# Designing a minibinder against a DUF2480 family protein

Our site on this DUF2480 family protein featured a phenylalanine set in a loop, with a second phenylalanine nearby and a mix of aliphatic and charged residues around them. We began with an 87-residue minibinder that could not be placed reliably on the target.

The target sequence: MDEIVNKVANSKLMVFDLEDYYPEENHVTSIDISQWLFGGFVLKESEFRDHLKNTDWSVYQDKYVALFCSEDAILPAWAFTLVTVHLVPYALKVVQGSKENAIIEWYQDVLNKLDYTDYFDKPLILKGCAKKQVPQEVYTIAIQKLIKVAKSVMFGEACSAVPLYKRK

The starting binder: GLSEKEVKRKLKKQIKKLNKEKARKIIEELGDDIYIGGEPGFPESEEERKELQKKNLKMLAEVMAEVFPELKEEIEEKKEEKLEELN

Here is the predicted structure of the unmutated complex.
């Protein structure tokens, strides 16, 4: 709607702001499975299974959930798998790694679904560092999408932008 | 797989973070279903599962006694009790 206001507005650099897609605070969370380890570093199967049985998994409804272990423990291969089994009925996605890894997965899903036609043959500024800590990997993901449609892409703000790409 | 030596090193690092009160609690709750790393895969029989559990229990007890020599006798008693249950 605003893009049809006047020709001057249509000649401006277009901004692709990654912060516009940053997940809401309650949409991405993490679980440190060390909370279910004996002494914080040893897995006792019976206790581990009891912890999982007594956990309210519905709190993870519609969330991206990162699973990690903060302790330097060597776990059986099935530990993270069993936790994931309990999450599948509720979570939108389970990621083995940090909360940052889950945020990256969120961006990958969002950026894969976006319609980029409004950016066709436009000069773009790719930004995202103003208020939210957008993971650096998200810029790497975004640029691969943007160079397929944009005429040029710069990094940062209009007055201090770093040139990245120009077609031809 | 990590080697037995590397598994013991990681266990020792974690056990050194404990105070005596926490160490006694772990000793009292020693069980026969412990996973501490270095597992060669999935046991294919009940006998293999029991041998893995015995190995893990012995390794944990060994490292606990190294860090808390004043608790060595208590650790040994609990270890032997649990090993007997596995037979």
């Amino acid at each position: 709607m605003d893009e049809i206001v006047n020709k001057v507005a249509n000649s401006k650099l277009m901004v692709f702001d990654l912060e516009d897609y940053y997940p809401e605070e309650n949409h991405v969370t993490s679980i440190d499975i060390s909370q279910w380890l004996f002494g914080g570093f040893v897995l006792k199967e019976s206790e581990f299974r009891d912890h999982l049985k007594n956990t309210d998994w519905s709190v993870y409804q519609d969330k991206y959930v990162a699973l990690f272990c903060s302790e330097d423990a060597i776990l059986p291969a099935w530990a993270f798998t069993l936790v994931t089994v309990h999450l599948v009925p509720y979570a939108l996605k389970v990621v083995q790694g940090s909360k940052e890894n889950a945020i990256i997965e969120w961006y990958q899903d969002v950026l894969n679904k976006l319609d980029y036609t409004d950016y066709f043959d436009k000069p773009l500024i790719l930004k995202g560092c103003a208020k939210k800590q957008v993971p650096q990997e998200v810029y790497t993901i975004a640029i691969q999408k943007l160079i397929k449609v944009a005429k040029s892409v710069m990094f940062g703000e209009a007055c201090s932008a770093v040139p990245l790409y120009k077609r031809k | 797989g990590l080697s037995e030596k590397e598994v013991k090193r990681k266990l020792k690092k974690q056990i050194k973070k404990l105070n005596k009160e926490k160490a006694r609690k772990i000793i009292e709750e020693l069980g026969d279903d412990i996973y501490i790393g270095g597992e060669p895969g999935f046991p294919e029989s009940e006998e293999e599962r029991k041998e893995l559990q015995k190995k893990n229990l012995k390794m944990l007890a060994e490292v606990m006694a190294e860090v808390f020599p004043e608790l060595k006798e208590e650790i040994e008693e609990k270890k032997e009790e649990k090993l007997e249950e596995l037979n």

All the complexes were computer models, and every outcome drawn from them was a prediction, not a measurement. Each step mutated the best binder so far, which we called the reference.

## The first helix and the central loop

We started with L11->K in the binder's first helix and I36->V in its central loop, neither position having defined contacts. Predicted stability of the complex was essentially unchanged. The variant still had no reliable placement, so we learned little and kept the reference.

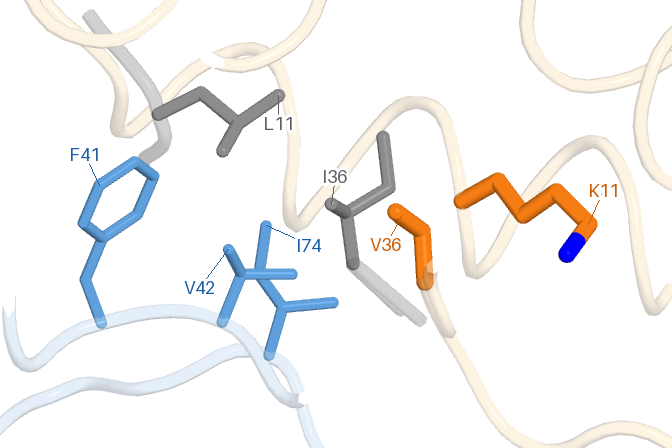
Binder mutations I36->V and L11->K with target F41, V42 and I74, showing old side chains in gray, new ones in orange and target residues in blue. Only one of the repeated predictions is pictured each time, with dashes for its possible hydrogen bonds; a bond that most other predictions lack is treated as absent in the text.

Next came K10->R in the first helix and G38->D in the central loop, again with no known contacts. Predicted binding improved, and this became the reference. The binder now had a defined position, with R10 forming a salt bridge to target D72 and resting on I74, while D38 grazed target I74 and L75. Arginine's broad charged group plausibly suited that acidic and nonpolar pair, though the mutations were not tested separately.

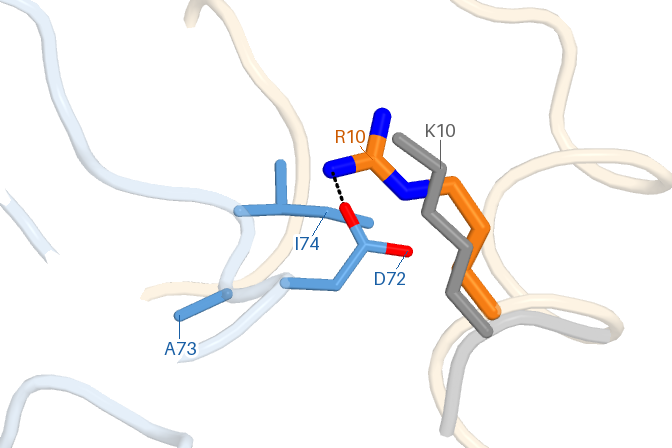
K10->R beside target D72, A73 and I74.

We then combined L11->I, I26->V, E29->Q and Y35->M. L11 had touched target F41, while in the second helix I26 covered target F38, G39 and F41, and E29 contacted F38 and K44. Y35 lay against target L43, P76 and W78 and hydrogen-bonded to E45. Modelled recognition was poorer than in the reference. No reliable placement remained, perhaps because the aromatic ring and some nonpolar packing went together.

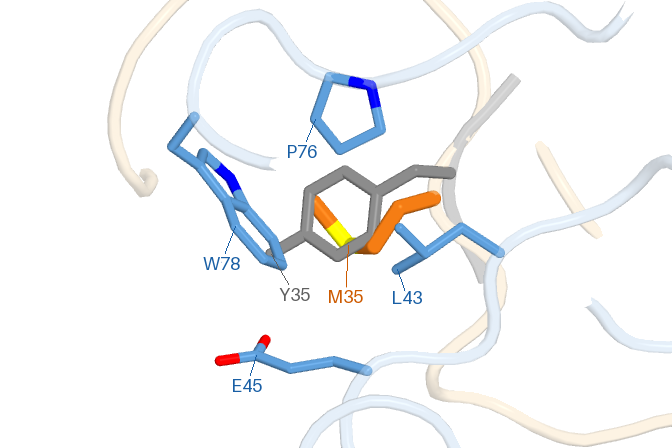
Y35->M with target L43, E45, P76 and W78.

Another step revisited two of those contacts with I26->L and Y35->W, adding L60->F and E73->K in the third and fourth helices, where neither residue had steadily touched the target. This variant was predicted to bind more tightly and became the reference. L26 and W35 kept their predecessors' partners, and K73 made no lasting contact. F60 now reached target F38, F41 and V42, so extra aromatic packing was a likely, though unisolated, contributor.

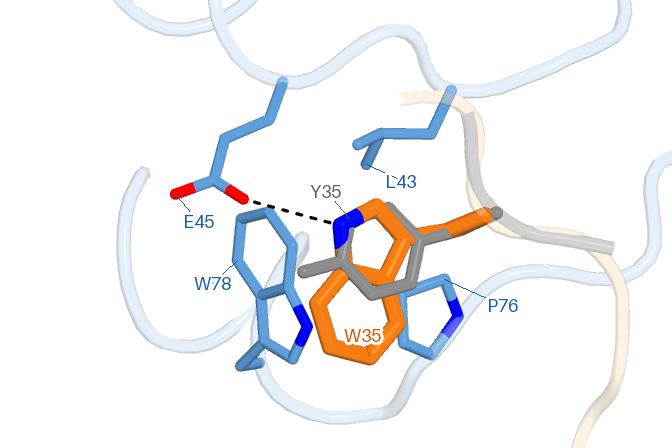
Y35->W with target L43, E45, P76 and W78.

## Around the target's phenylalanines

Q14->E changed a first-helix residue lying on target F41, and I36->F one that brushed target V42 and I74. The pair was predicted to destabilize the complex. F36 packed against V42, and E14 kept F41 and hydrogen-bonded to the backbone of target D72. But its negative charge sat near target E71 and D72, and repulsion may have outweighed those contacts.

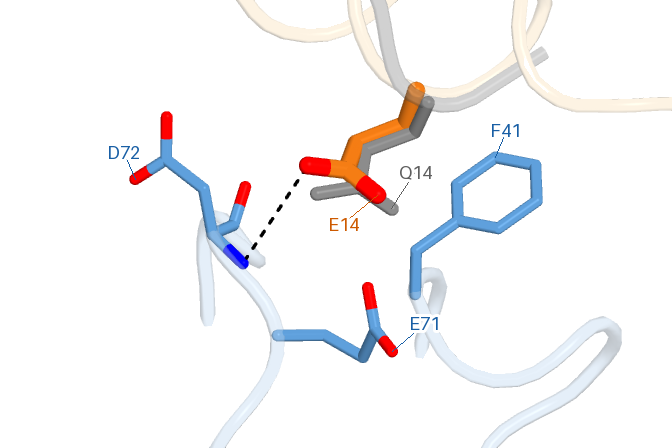
Q14->E among target F41, E71 and D72.

We next tried L18->K, L30->Y, I34->V and R49->K. Among the loop residues, L18 had touched target F41, L30 grazed F38 and K44, and I34 rested on F38, V42 and K44. R49, in the third helix, formed a salt bridge with target E45. Predicted binding deteriorated sharply, and the model could no longer position the binder. Putting a charge beside F41 was one suspect among four.

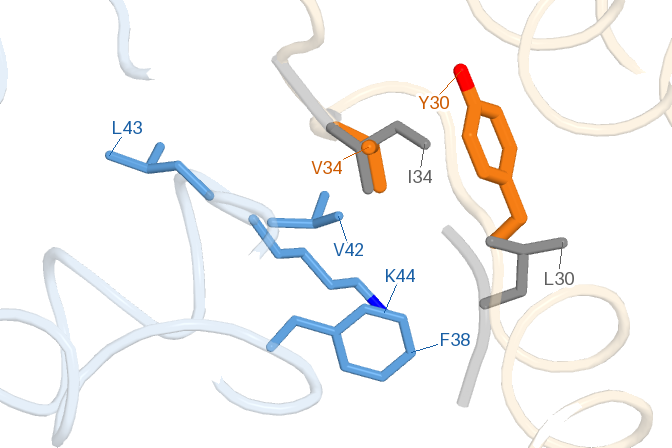
I34->V and L30->Y with target F38, V42, L43 and K44.

I34->V, at that same contact with target F38, V42 and K44, was then paired with L11->D, on target F41. Modelled recognition was far poorer, with no dependable arrangement of the complex. Aspartate would be costly to bury against a phenyl ring, but the smaller valine could also have contributed.

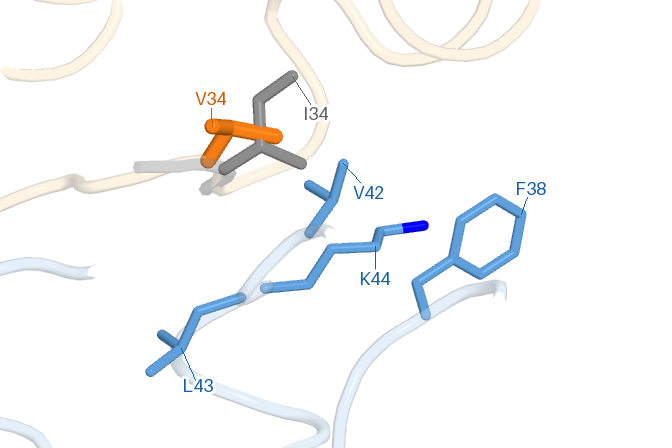
I34->V with target F38, V42, L43 and K44.

At the same loop position we tried I34->L, along with K82->I in the fourth helix, which had no steady target contact. The variant was expected to bind more tightly, and we carried both mutations forward. L34 kept target F38 and K44 but left V42, and I82 stayed off the interface. Binder D33 gained a salt bridge to target K44, while E29 lost its hydrogen bond to that lysine. Leucine may have let the loop settle more favorably.

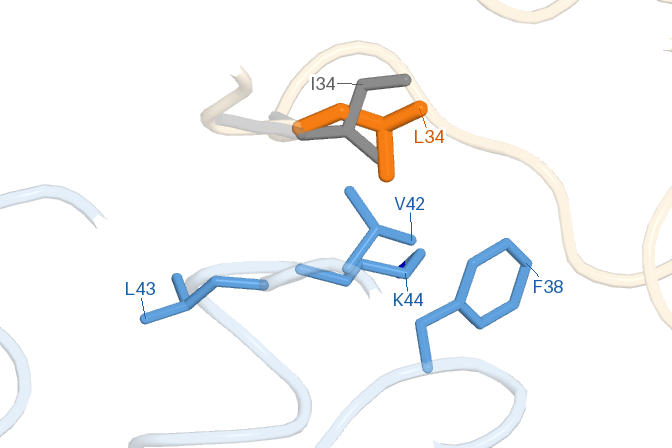
I34->L with target F38, V42, L43 and K44.

L18->M altered a contact with target F41, and F42->P a binder loop residue that just reached target W78. Predicted stability stayed about the same, so the reference stood. Methionine still lay on F41, apparently an adequate nonpolar substitute, and the lost touch on W78 seemed to matter little.

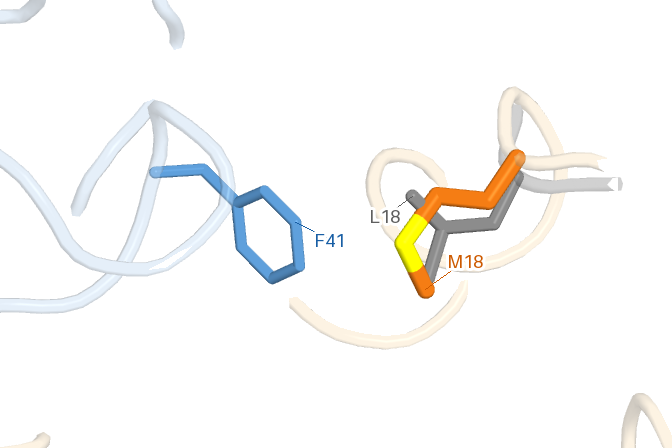
L18->M beside target F41.

Then came R10->F, L26->F, E29->A and L30->F. R10 had engaged target D72 and I74, L26 covered target F38, G39 and F41, and E29 and L30 both touched F38. Predicted binding fell steeply. F10 packed broadly but could not form arginine's salt bridge, although binder K13 picked one up with D72. F26 traded target G39 for V42, and F30 left F38. Binder L11 also lost target F41, and Q14 and K17 lost polar contacts, suggesting that three new rings had displaced the first helix.

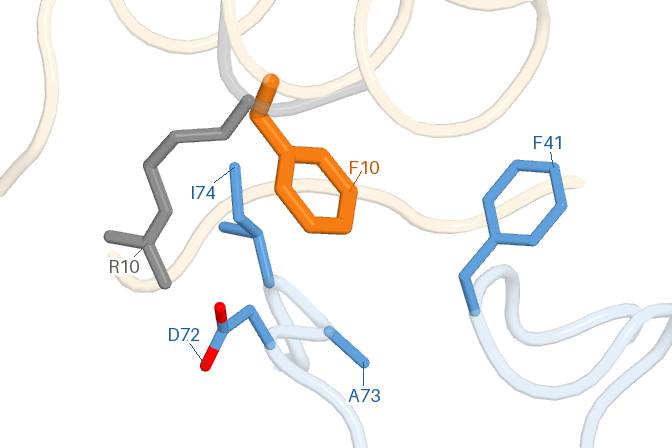
R10->F with target F41, D72, A73 and I74.

## The central loop and its surroundings

I27->V and E48->D, in the second and third helices, shortened residues with no steady target contact. Modelled recognition roughly equalled that of the reference, which we kept. Neither replacement engaged the target, probably explaining the tolerance.

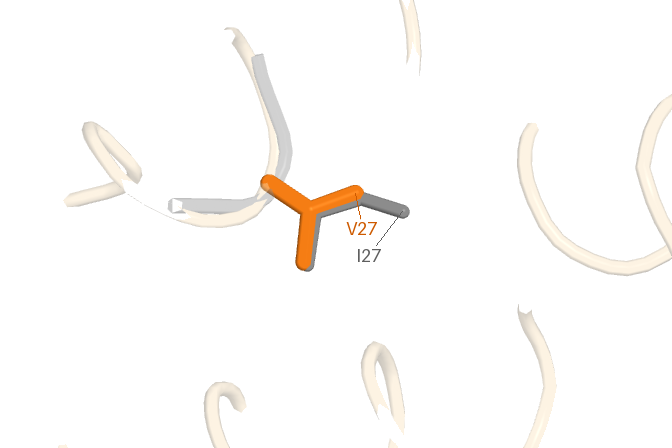
I27->V, with no target residue close enough to draw.

I36->L changed a contact with target V42, and F42->P again replaced the residue skimming target W78. The variant was predicted to bind about as tightly, leaving the reference in place. Leucine, similar in size and chemistry, kept V42. Binder K17 lost its salt bridge to target E71, and F60 lost target F41, with no evident net cost.

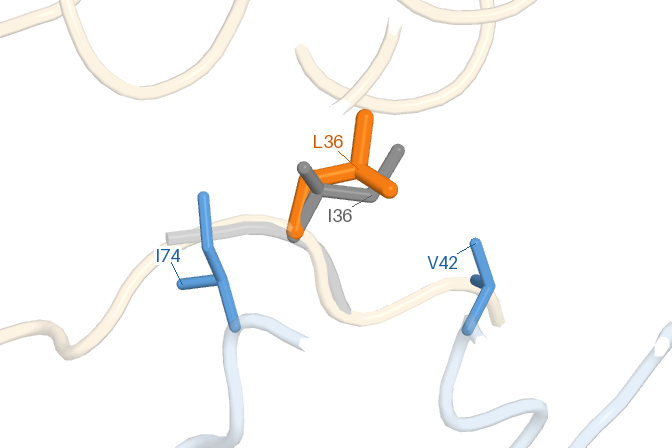
I36->L with target V42 and I74.

We then combined L26->G, L30->P, I36->V and D38->S. L26 had spanned target F38, G39 and F41, and the other three touched target F38, V42 and I74, respectively. The mutations were predicted to destabilize the complex severely, and its geometry became uncertain. Glycine removed a whole nonpolar side chain and proline constrained the backbone, so either could have been responsible.

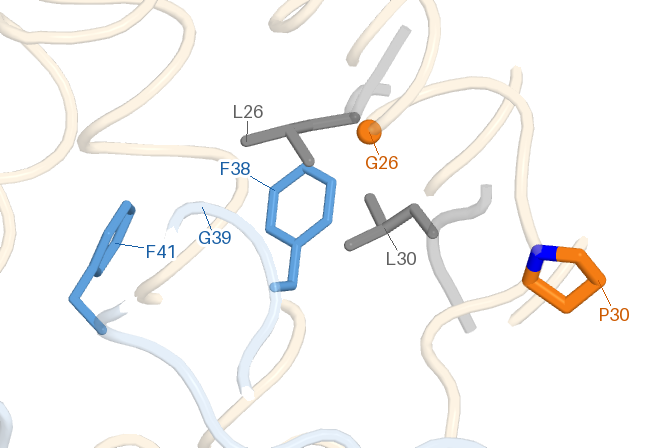
L26->G and L30->P with target F38, G39 and F41.

P43->L in the binder's loop and K50->R in its third helix involved residues without lasting target contacts. Predicted binding persisted essentially unchanged, as did the reference. Both replacements also stayed off the interface.

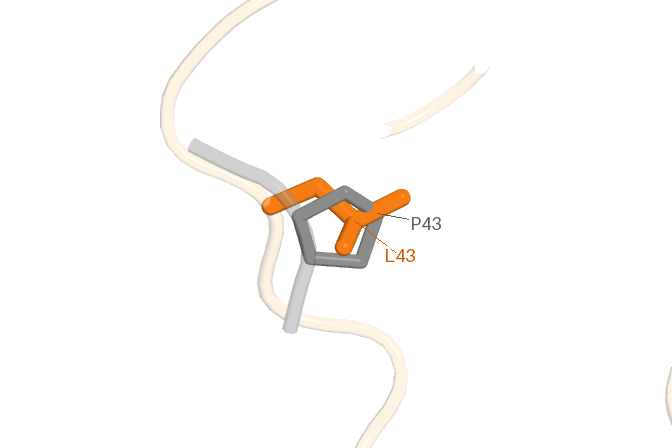
P43->L, with no target residue near enough to show.

## The target loop, along its backbone and side chains

L11->A, on target F41, came with D33->P. Binder D33 had formed a salt bridge with target K44 and hydrogen bonds with S46 and the E45 backbone. Modelled recognition was far poorer, and the binder had no reliable placement. Proline lacks both a charge and a backbone NH, so it probably disrupted that network while alanine thinned the packing.

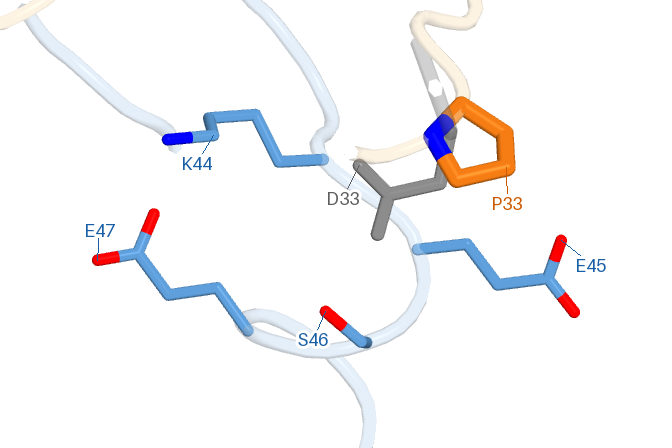
D33->P with target K44, E45, S46 and E47.

L11->A, at the target F41 contact, was also combined with F42->L, at the faint contact with target W78. This variant was predicted to bind less tightly. A11 only grazed F41, binder L26 lost that ring, and L42 made no steady contact. Since proline had been tolerated at position 42, the shortened residue 11 was the likelier cause.

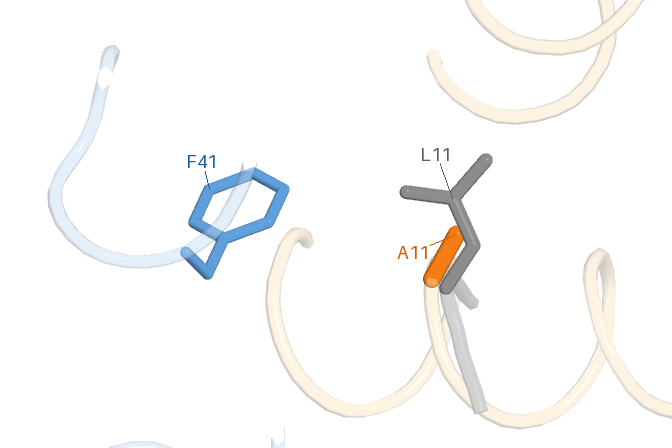
L11->A beside target F41.

## What this target asked of a binder

The best design came from the eighth step and carried K10->R, I26->L, I34->L, Y35->W, G38->D, L60->F, E73->K and K82->I. Its predicted binding was far better than the start's, and its interface was confidently modelled.

The final binder: GLSEKEVKRRLKKQIKKLNKEKARKLIEELGDDLWIGDEPGFPESEEERKELQKKNLKMFAEVMAEVFPELKKEIEEKKEEILEELN

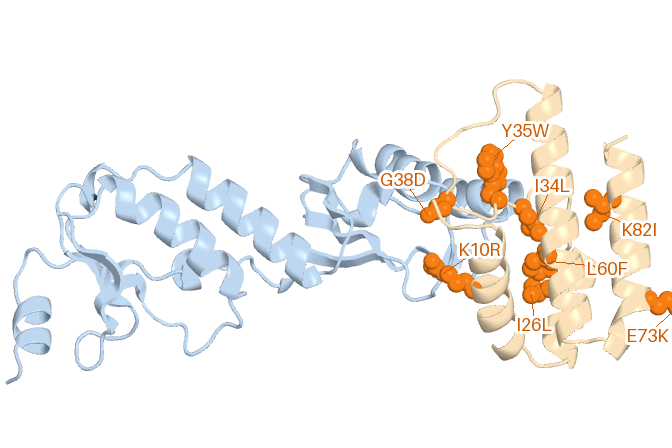
The final complex, with the target in pale blue, the binder in pale orange and side chains differing from the start as orange spheres.

The predictions favored a nonpolar cradle for target F38 and F41, built from binder L11, I15, L26, L30, L34 and F60, with leucine or methionine at 18. In the central loop, they favored an aromatic residue at 35 against target L43, P76 and W78, an aliphatic one at 36 against target V42, and aspartate at 33 for target K44 and S46. Near target E71 and D72, they favored arginine at 10 and neutral glutamine at 14.

Most of this evidence came from combined mutations. It argued against shrinking or charging the cradle, crowding the interface with several new rings at once, placing an acid beside the target's acids, or putting proline at binder position 30 or 33.